# Mutating an antibody Fv against an HPt domain

A lone histidine stands at one edge of the mostly helical site on this target, an HPt domain-containing protein from a Gammaproteobacteria bacterium.

Target sequence: MEGRPLDSVLDSEALDTIKSLEQPGTPSLLKRVIDTYLETSAPLVETISRSTQEKNAEDLLQSSHSLKSSSANVGAKRLAGLCAELESFARDEQLDDLVGRAEVVSKEYGLVVEALQVELSNIQE

Starting antibody Fv: VH: EVQLVQSGAEVKKPGESLKISCKGSGYDDDYYAVGWVRQMPGKGLEWMGIIISYIDFTRYSPSFQGQVTISADKSISTAYLQWSSLKASDTAMYYCARAELPDLPLRFWGQGTLVTVSS VL: DIQMTQSPSSLSASVGDRVTITCRASQSISSRLNWYQQKPGKAPKLLIYAASSLQSGVPSRFSGSGSGTDFTLTISSLQPEDFATYYCQQFYSSPFTFGQGTKVEVK

All structures here are computed, and each outcome comes from how a prediction model rates the interface, with nothing measured. Numbering is sequential along each chain.

Initially, heavy-chain CDR-H1 meets that histidine, target H65, while CDR-H2 covers target L29, R32 and T36, and CDR-H3 spans target T17 and N73. The light chain contacts the target helix running from E13 to L21. This Fv is the current lead until a design outranks it.

## 1. What do heavy-chain I55->W and light-chain R32->S do?

The predicted effect is strongly negative. Tryptophan gives up isoleucine's contacts with target R32 and T36 and reaches toward I18 and N73, while heavy-chain Y54 and L101 lose hold of target N73. Serine abandons the arginine's salt bridge to target E13 and hydrogen bond to T17. Either mutation could be responsible.

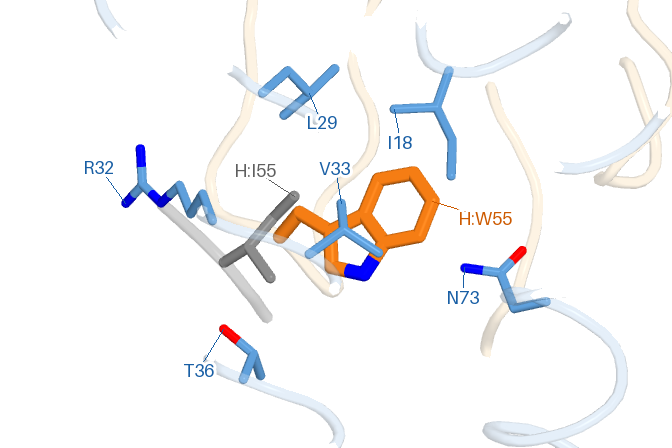
Heavy-chain I55->W, with the old side chain gray, the new one orange, and target I18, L29, R32, V33, T36 and N73 blue. Throughout, dashed lines are the polar contacts of just the one model drawn; only those that persist from model to model count as bonds in the text.

## 2. How do light-chain F91->A and S93->R fare?

The pair is predicted to be neutral and is not kept. Both CDR-L3 positions only graze target S20, before and after, which may explain their tolerance.

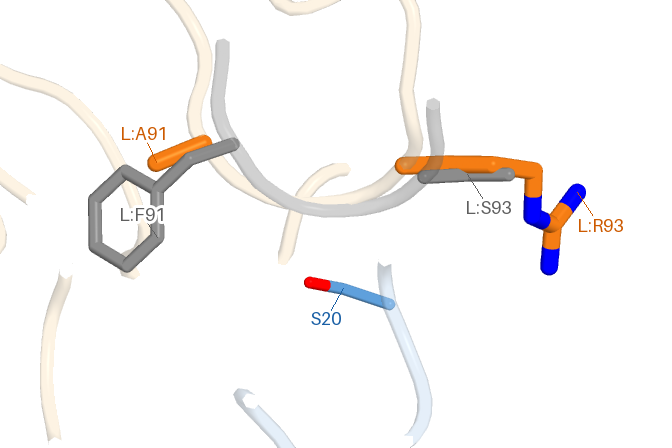
Light-chain F91->A and S93->R beside target S20.

## 3. What follows from heavy-chain Y31->E and I55->L?

This design ranks level with the current lead, which stays. Glutamate loses tyrosine's contacts with target S66 and S69 but hydrogen-bonds to N73, as heavy-chain Y54 stops doing so. Leucine, similar in size and hydrophobicity to isoleucine, preserves the contacts with target R32, V33 and T36.

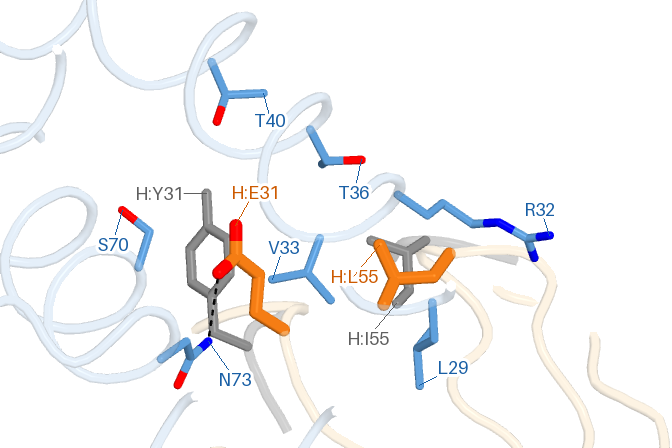
Heavy-chain Y31->E and I55->L with target residues including R32, V33, T36, S70 and N73.

## 4. What happens with light-chain R32->E and S94->T?

A much weaker binder is expected. Glutamate holds none of the arginine's contacts, plausibly because target E13 and D16 share its negative charge. Threonine rests against target L21 but loses the backbone hydrogen bond to S20. The two costs cannot be separated.

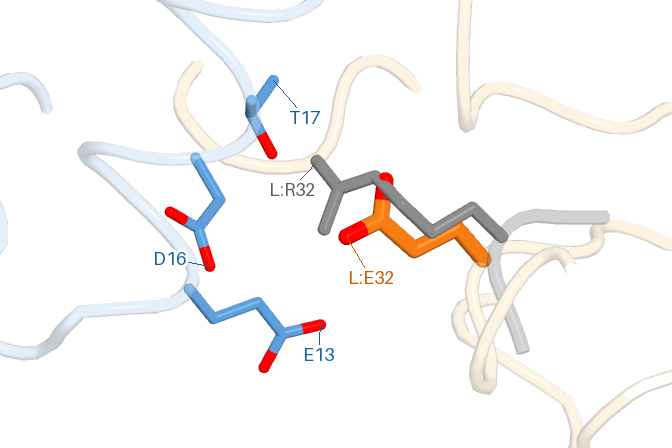
Light-chain R32->E with target E13, D16 and T17.

## 5. How do heavy-chain D28->I and D103->Y compare?

They are predicted to be beneficial, and both enter the current lead. Where aspartate only brushed target H65, isoleucine lies against it, and its backbone hydrogen-bonds to target Q62. Tyrosine merely skims target E13 and T17. The contacts point toward heavy-chain I28, although removing a negative charge near target E13 might also help.

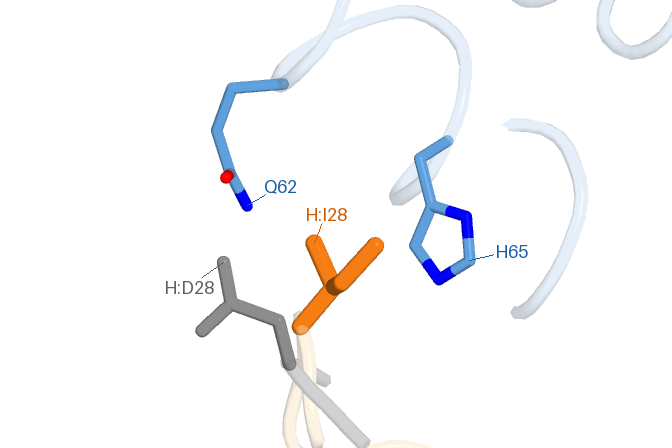
Heavy-chain D28->I with target Q62 and H65.

## 6. What does light-chain S93->R do alone?

The ranking hardly moves, so serine stays. Arginine remains marginal to target S20. Elsewhere, the bond from heavy-chain I28 to target Q62 disappears, suggesting that it is dispensable.

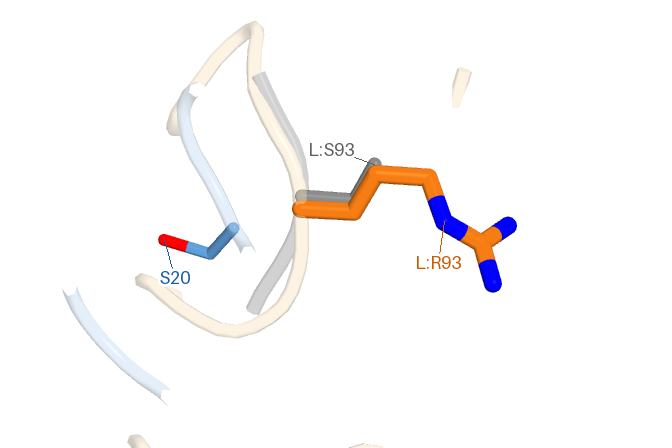
Light-chain S93->R near target S20.

## 7. What comes of heavy-chain I50->Y and light-chain R32->L?

The design is far inferior by the score. The complex cannot be modelled reliably, so there are no new contacts to interpret. Leucine cannot make the arginine's salt bridge to target E13, and tyrosine might crowd target L21, which isoleucine lightly touched, but both explanations are conjecture.

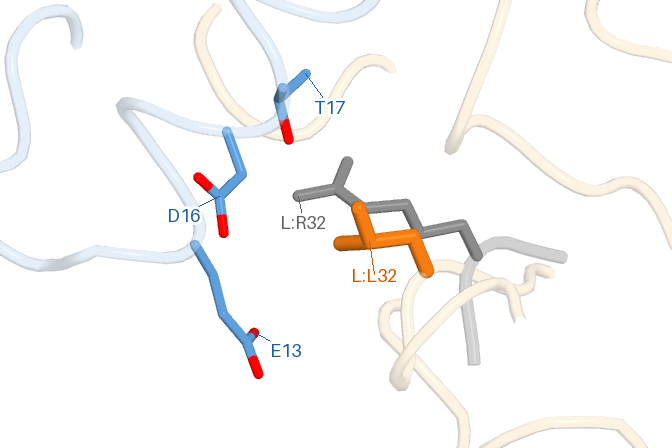
Light-chain R32->L with target E13, D16 and T17.

## 8. Where does heavy-chain Y103->L rank?

It ranks alongside the current lead, which retains tyrosine. Both residues only skim target T17, so an aromatic ring seems unnecessary at this CDR-H3 position.

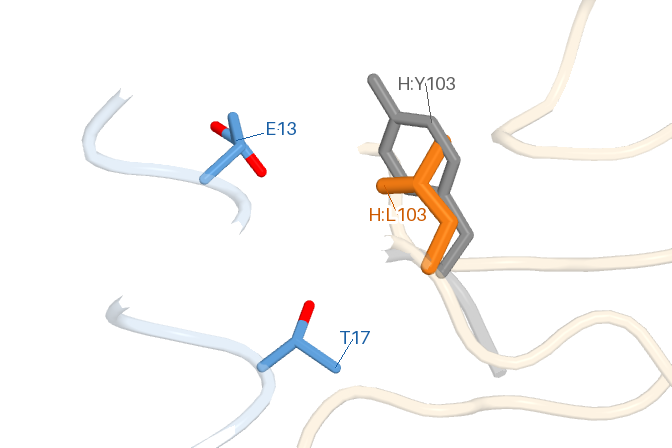
Heavy-chain Y103->L near target E13 and T17.

## 9. What is the effect of light-chain Y92->F?

The predicted effect is negligible, and tyrosine remains. With or without its hydroxyl, this CDR-L3 ring scarcely reaches target S20.

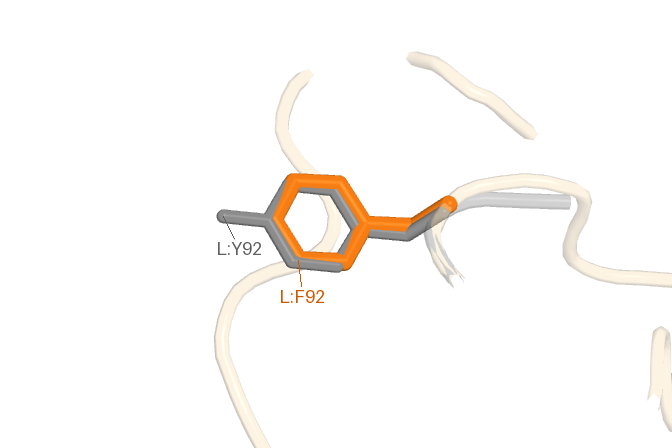
Light-chain Y92->F, with no target residue near enough to be drawn.

## 10. How does heavy-chain P102->H fare?

This design is expected to be a stronger binder and becomes the current lead. Histidine keeps proline's contact with target A14 and backbone hydrogen bond to T17, while extending to A72 and N73. The backbone of heavy-chain Y31 also gains a bond to target N73. The gain belongs to this single mutation, perhaps because the larger, polar ring better bridges two target helices.

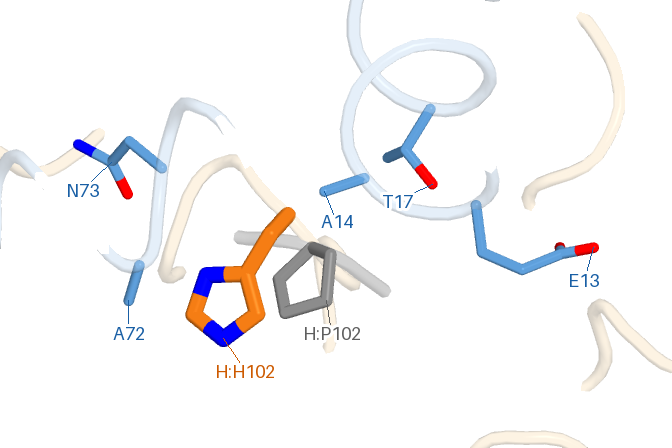
Heavy-chain P102->H among target E13, A14, T17, A72 and N73.

## 11. What do heavy-chain Y54->F and I55->M do?

Together they are predicted to be highly deleterious. Phenylalanine still meets target T36 but lacks the hydroxyl that bonded to N73. Methionine shifts from target T36 to V33 and loses the backbone hydrogen bond to target R32. Design 3 shed the same tyrosine bond without penalty, which casts suspicion on methionine, though neither mutation is tested alone.

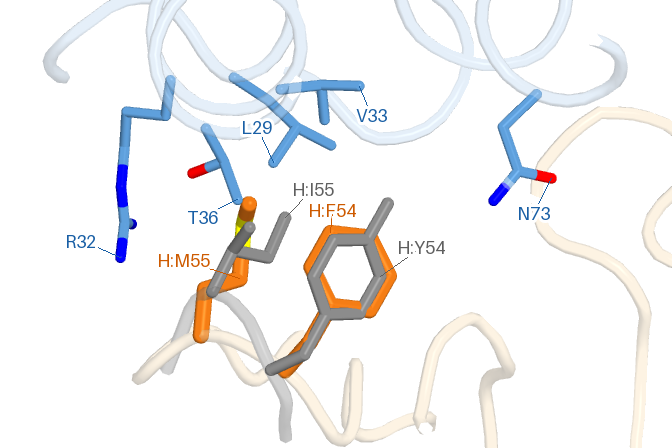
Heavy-chain Y54->F and I55->M with target L29, R32, V33, T36 and N73.

## 12. What follows from heavy-chain P105->A and light-chain F91->N?

The design ranks higher, and both mutations are carried forward. Neither proline nor alanine makes a lasting target contact, and asparagine, like phenylalanine, only grazes target S20. Direct contacts do not explain the gain. Heavy-chain I50 now settles against target L21, so the loops may have adjusted.

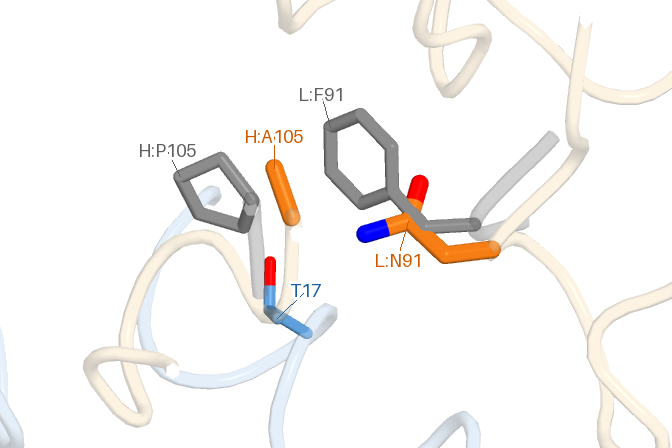
Heavy-chain P105->A and light-chain F91->N near target T17.

## 13. What happens with heavy-chain D56->Q and light-chain R32->S?

The combination is predicted to be neutral and is not adopted. Glutamine retains the hydrogen bond to target R32, which comes from the antibody's backbone. Serine again forfeits the contacts with target E13, D16 and T17. The light-chain arginine thus appears replaceable in this background, unless glutamine compensates for it.

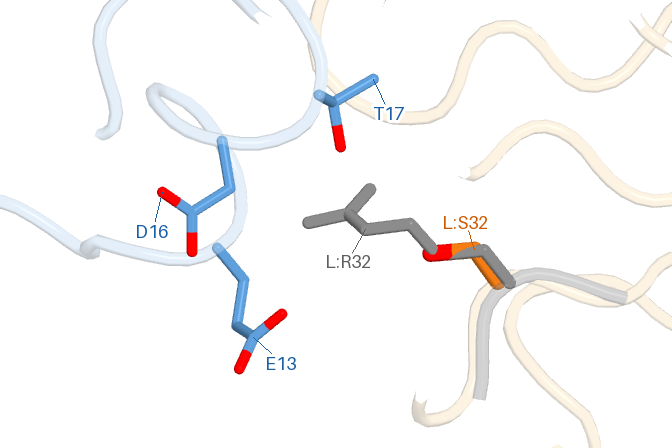
Light-chain R32->S with target E13, D16 and T17.

## 14. How do heavy-chain F57->L and light-chain S94->D compare?

This design ranks lower than the current lead. Leucine reaches target L29 but no longer L21, which heavy-chain I50 also releases. Aspartate keeps serine's backbone bond to target S20 and its contact with L21. Thinner cover over that hydrophobic residue, or a charge beside it, could explain the decline.

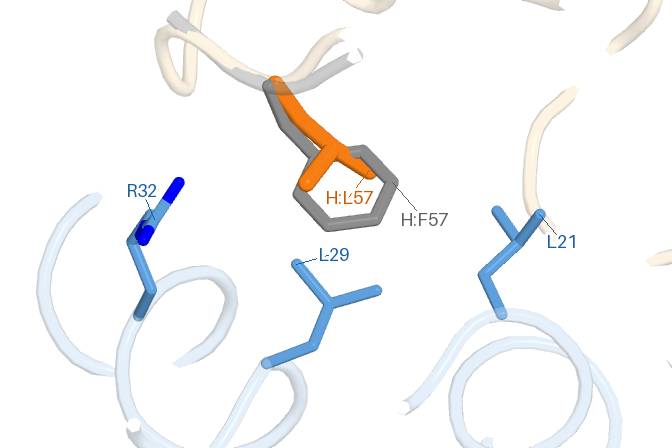
Heavy-chain F57->L with target L21, L29 and R32.

## 15. What does heavy-chain F57->W do?

Predicted binding is essentially unchanged, so phenylalanine stays. Tryptophan also keeps target L29 and loses L21, so that loss alone probably does not explain design 14. New contacts from heavy-chain I52 to target L29 and heavy-chain L101 to target V33 may compensate.

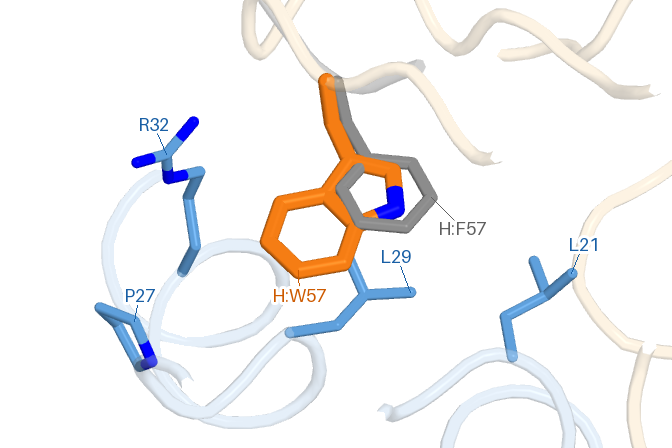
Heavy-chain F57->W with target L21, P27, L29 and R32.

## 16. Where does light-chain F96->Y rank?

It is comparable by the score and is not kept. The ring still lies against target L21, while its packing with target S20 gives way to a hydrogen bond. Heavy-chain H102 loses contact with target N73, and the changes may cancel.

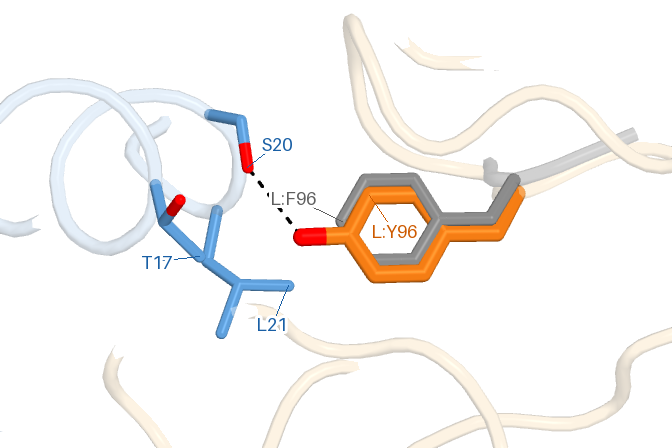
Light-chain F96->Y with target T17, S20 and L21.

## 17. What comes of heavy-chain H102->G and light-chain R32->E?

The predicted effect is negative, and the current lead stands. Glycine preserves the backbone bond to target T17 but has no side chain to reach A14, A72 or N73. Glutamate loses the salt bridge to target E13 and only brushes T17. Both mutations may contribute.

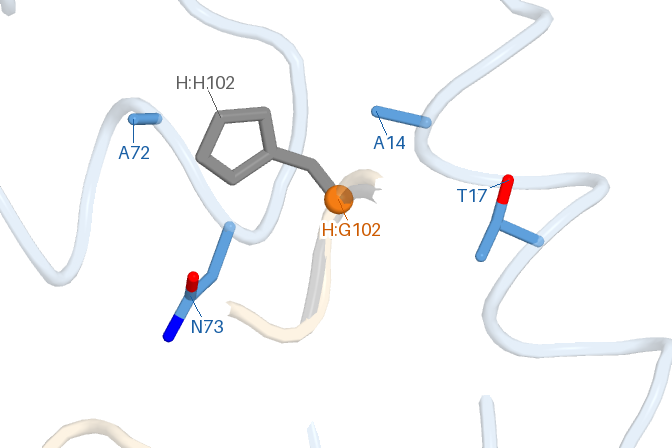
Heavy-chain H102->G with target A14, T17, A72 and N73.

## The resulting Fv

Design 12 is the best overall and ranks far higher than the start. It carries heavy-chain D28->I, P102->H, D103->Y and P105->A, plus light-chain F91->N, and its interface is predicted with confidence.

Final sequence: VH: EVQLVQSGAEVKKPGESLKISCKGSGYIDDYYAVGWVRQMPGKGLEWMGIIISYIDFTRYSPSFQGQVTISADKSISTAYLQWSSLKASDTAMYYCARAELHYLALRFWGQGTLVTVSS VL: DIQMTQSPSSLSASVGDRVTITCRASQSISSRLNWYQQKPGKAPKLLIYAASSLQSGVPSRFSGSGSGTDFTLTISSLQPEDFATYYCQQNYSSPFTFGQGTKVEVK

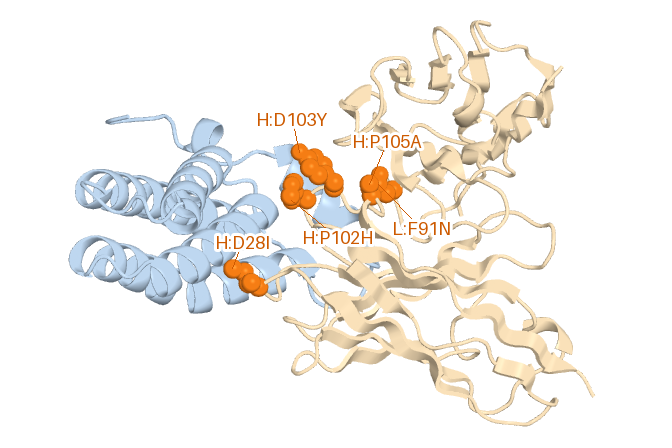
The final complex, with the target pale blue, the antibody pale orange, and side chains that differ from the start as orange spheres.

## What this target wants

The clearest predicted preference is for histidine at heavy-chain 102, spanning target A14, A72 and N73. Around target H65, the favored arrangement has hydrophobic heavy-chain I28 beside hydrogen-bonding D29. An uncharged heavy-chain 103, and heavy-chain A105 with light-chain N91, also feature in higher-ranking designs, though they and heavy-chain I28 arrive through paired mutations.

In CDR-H2, the predictions favor isoleucine or leucine at heavy-chain 55, against target R32 and T36, and an aromatic ring at heavy-chain 57, over target L29. Target L21 is best modelled amid hydrophobic heavy-chain I50 and L104 and light-chain F96, with small, neutral light-chain S94 bonding to the backbone of target S20. Light-chain R32 complements acidic target E13, although serine is tolerated in one background.

The predictions argue against tryptophan or methionine at heavy-chain 55, glycine at heavy-chain 102, tyrosine at heavy-chain 50, glutamate or leucine at light-chain 32, and threonine or aspartate at light-chain 94. Each of these cautions rests on a double mutation, so the individual costs remain uncertain.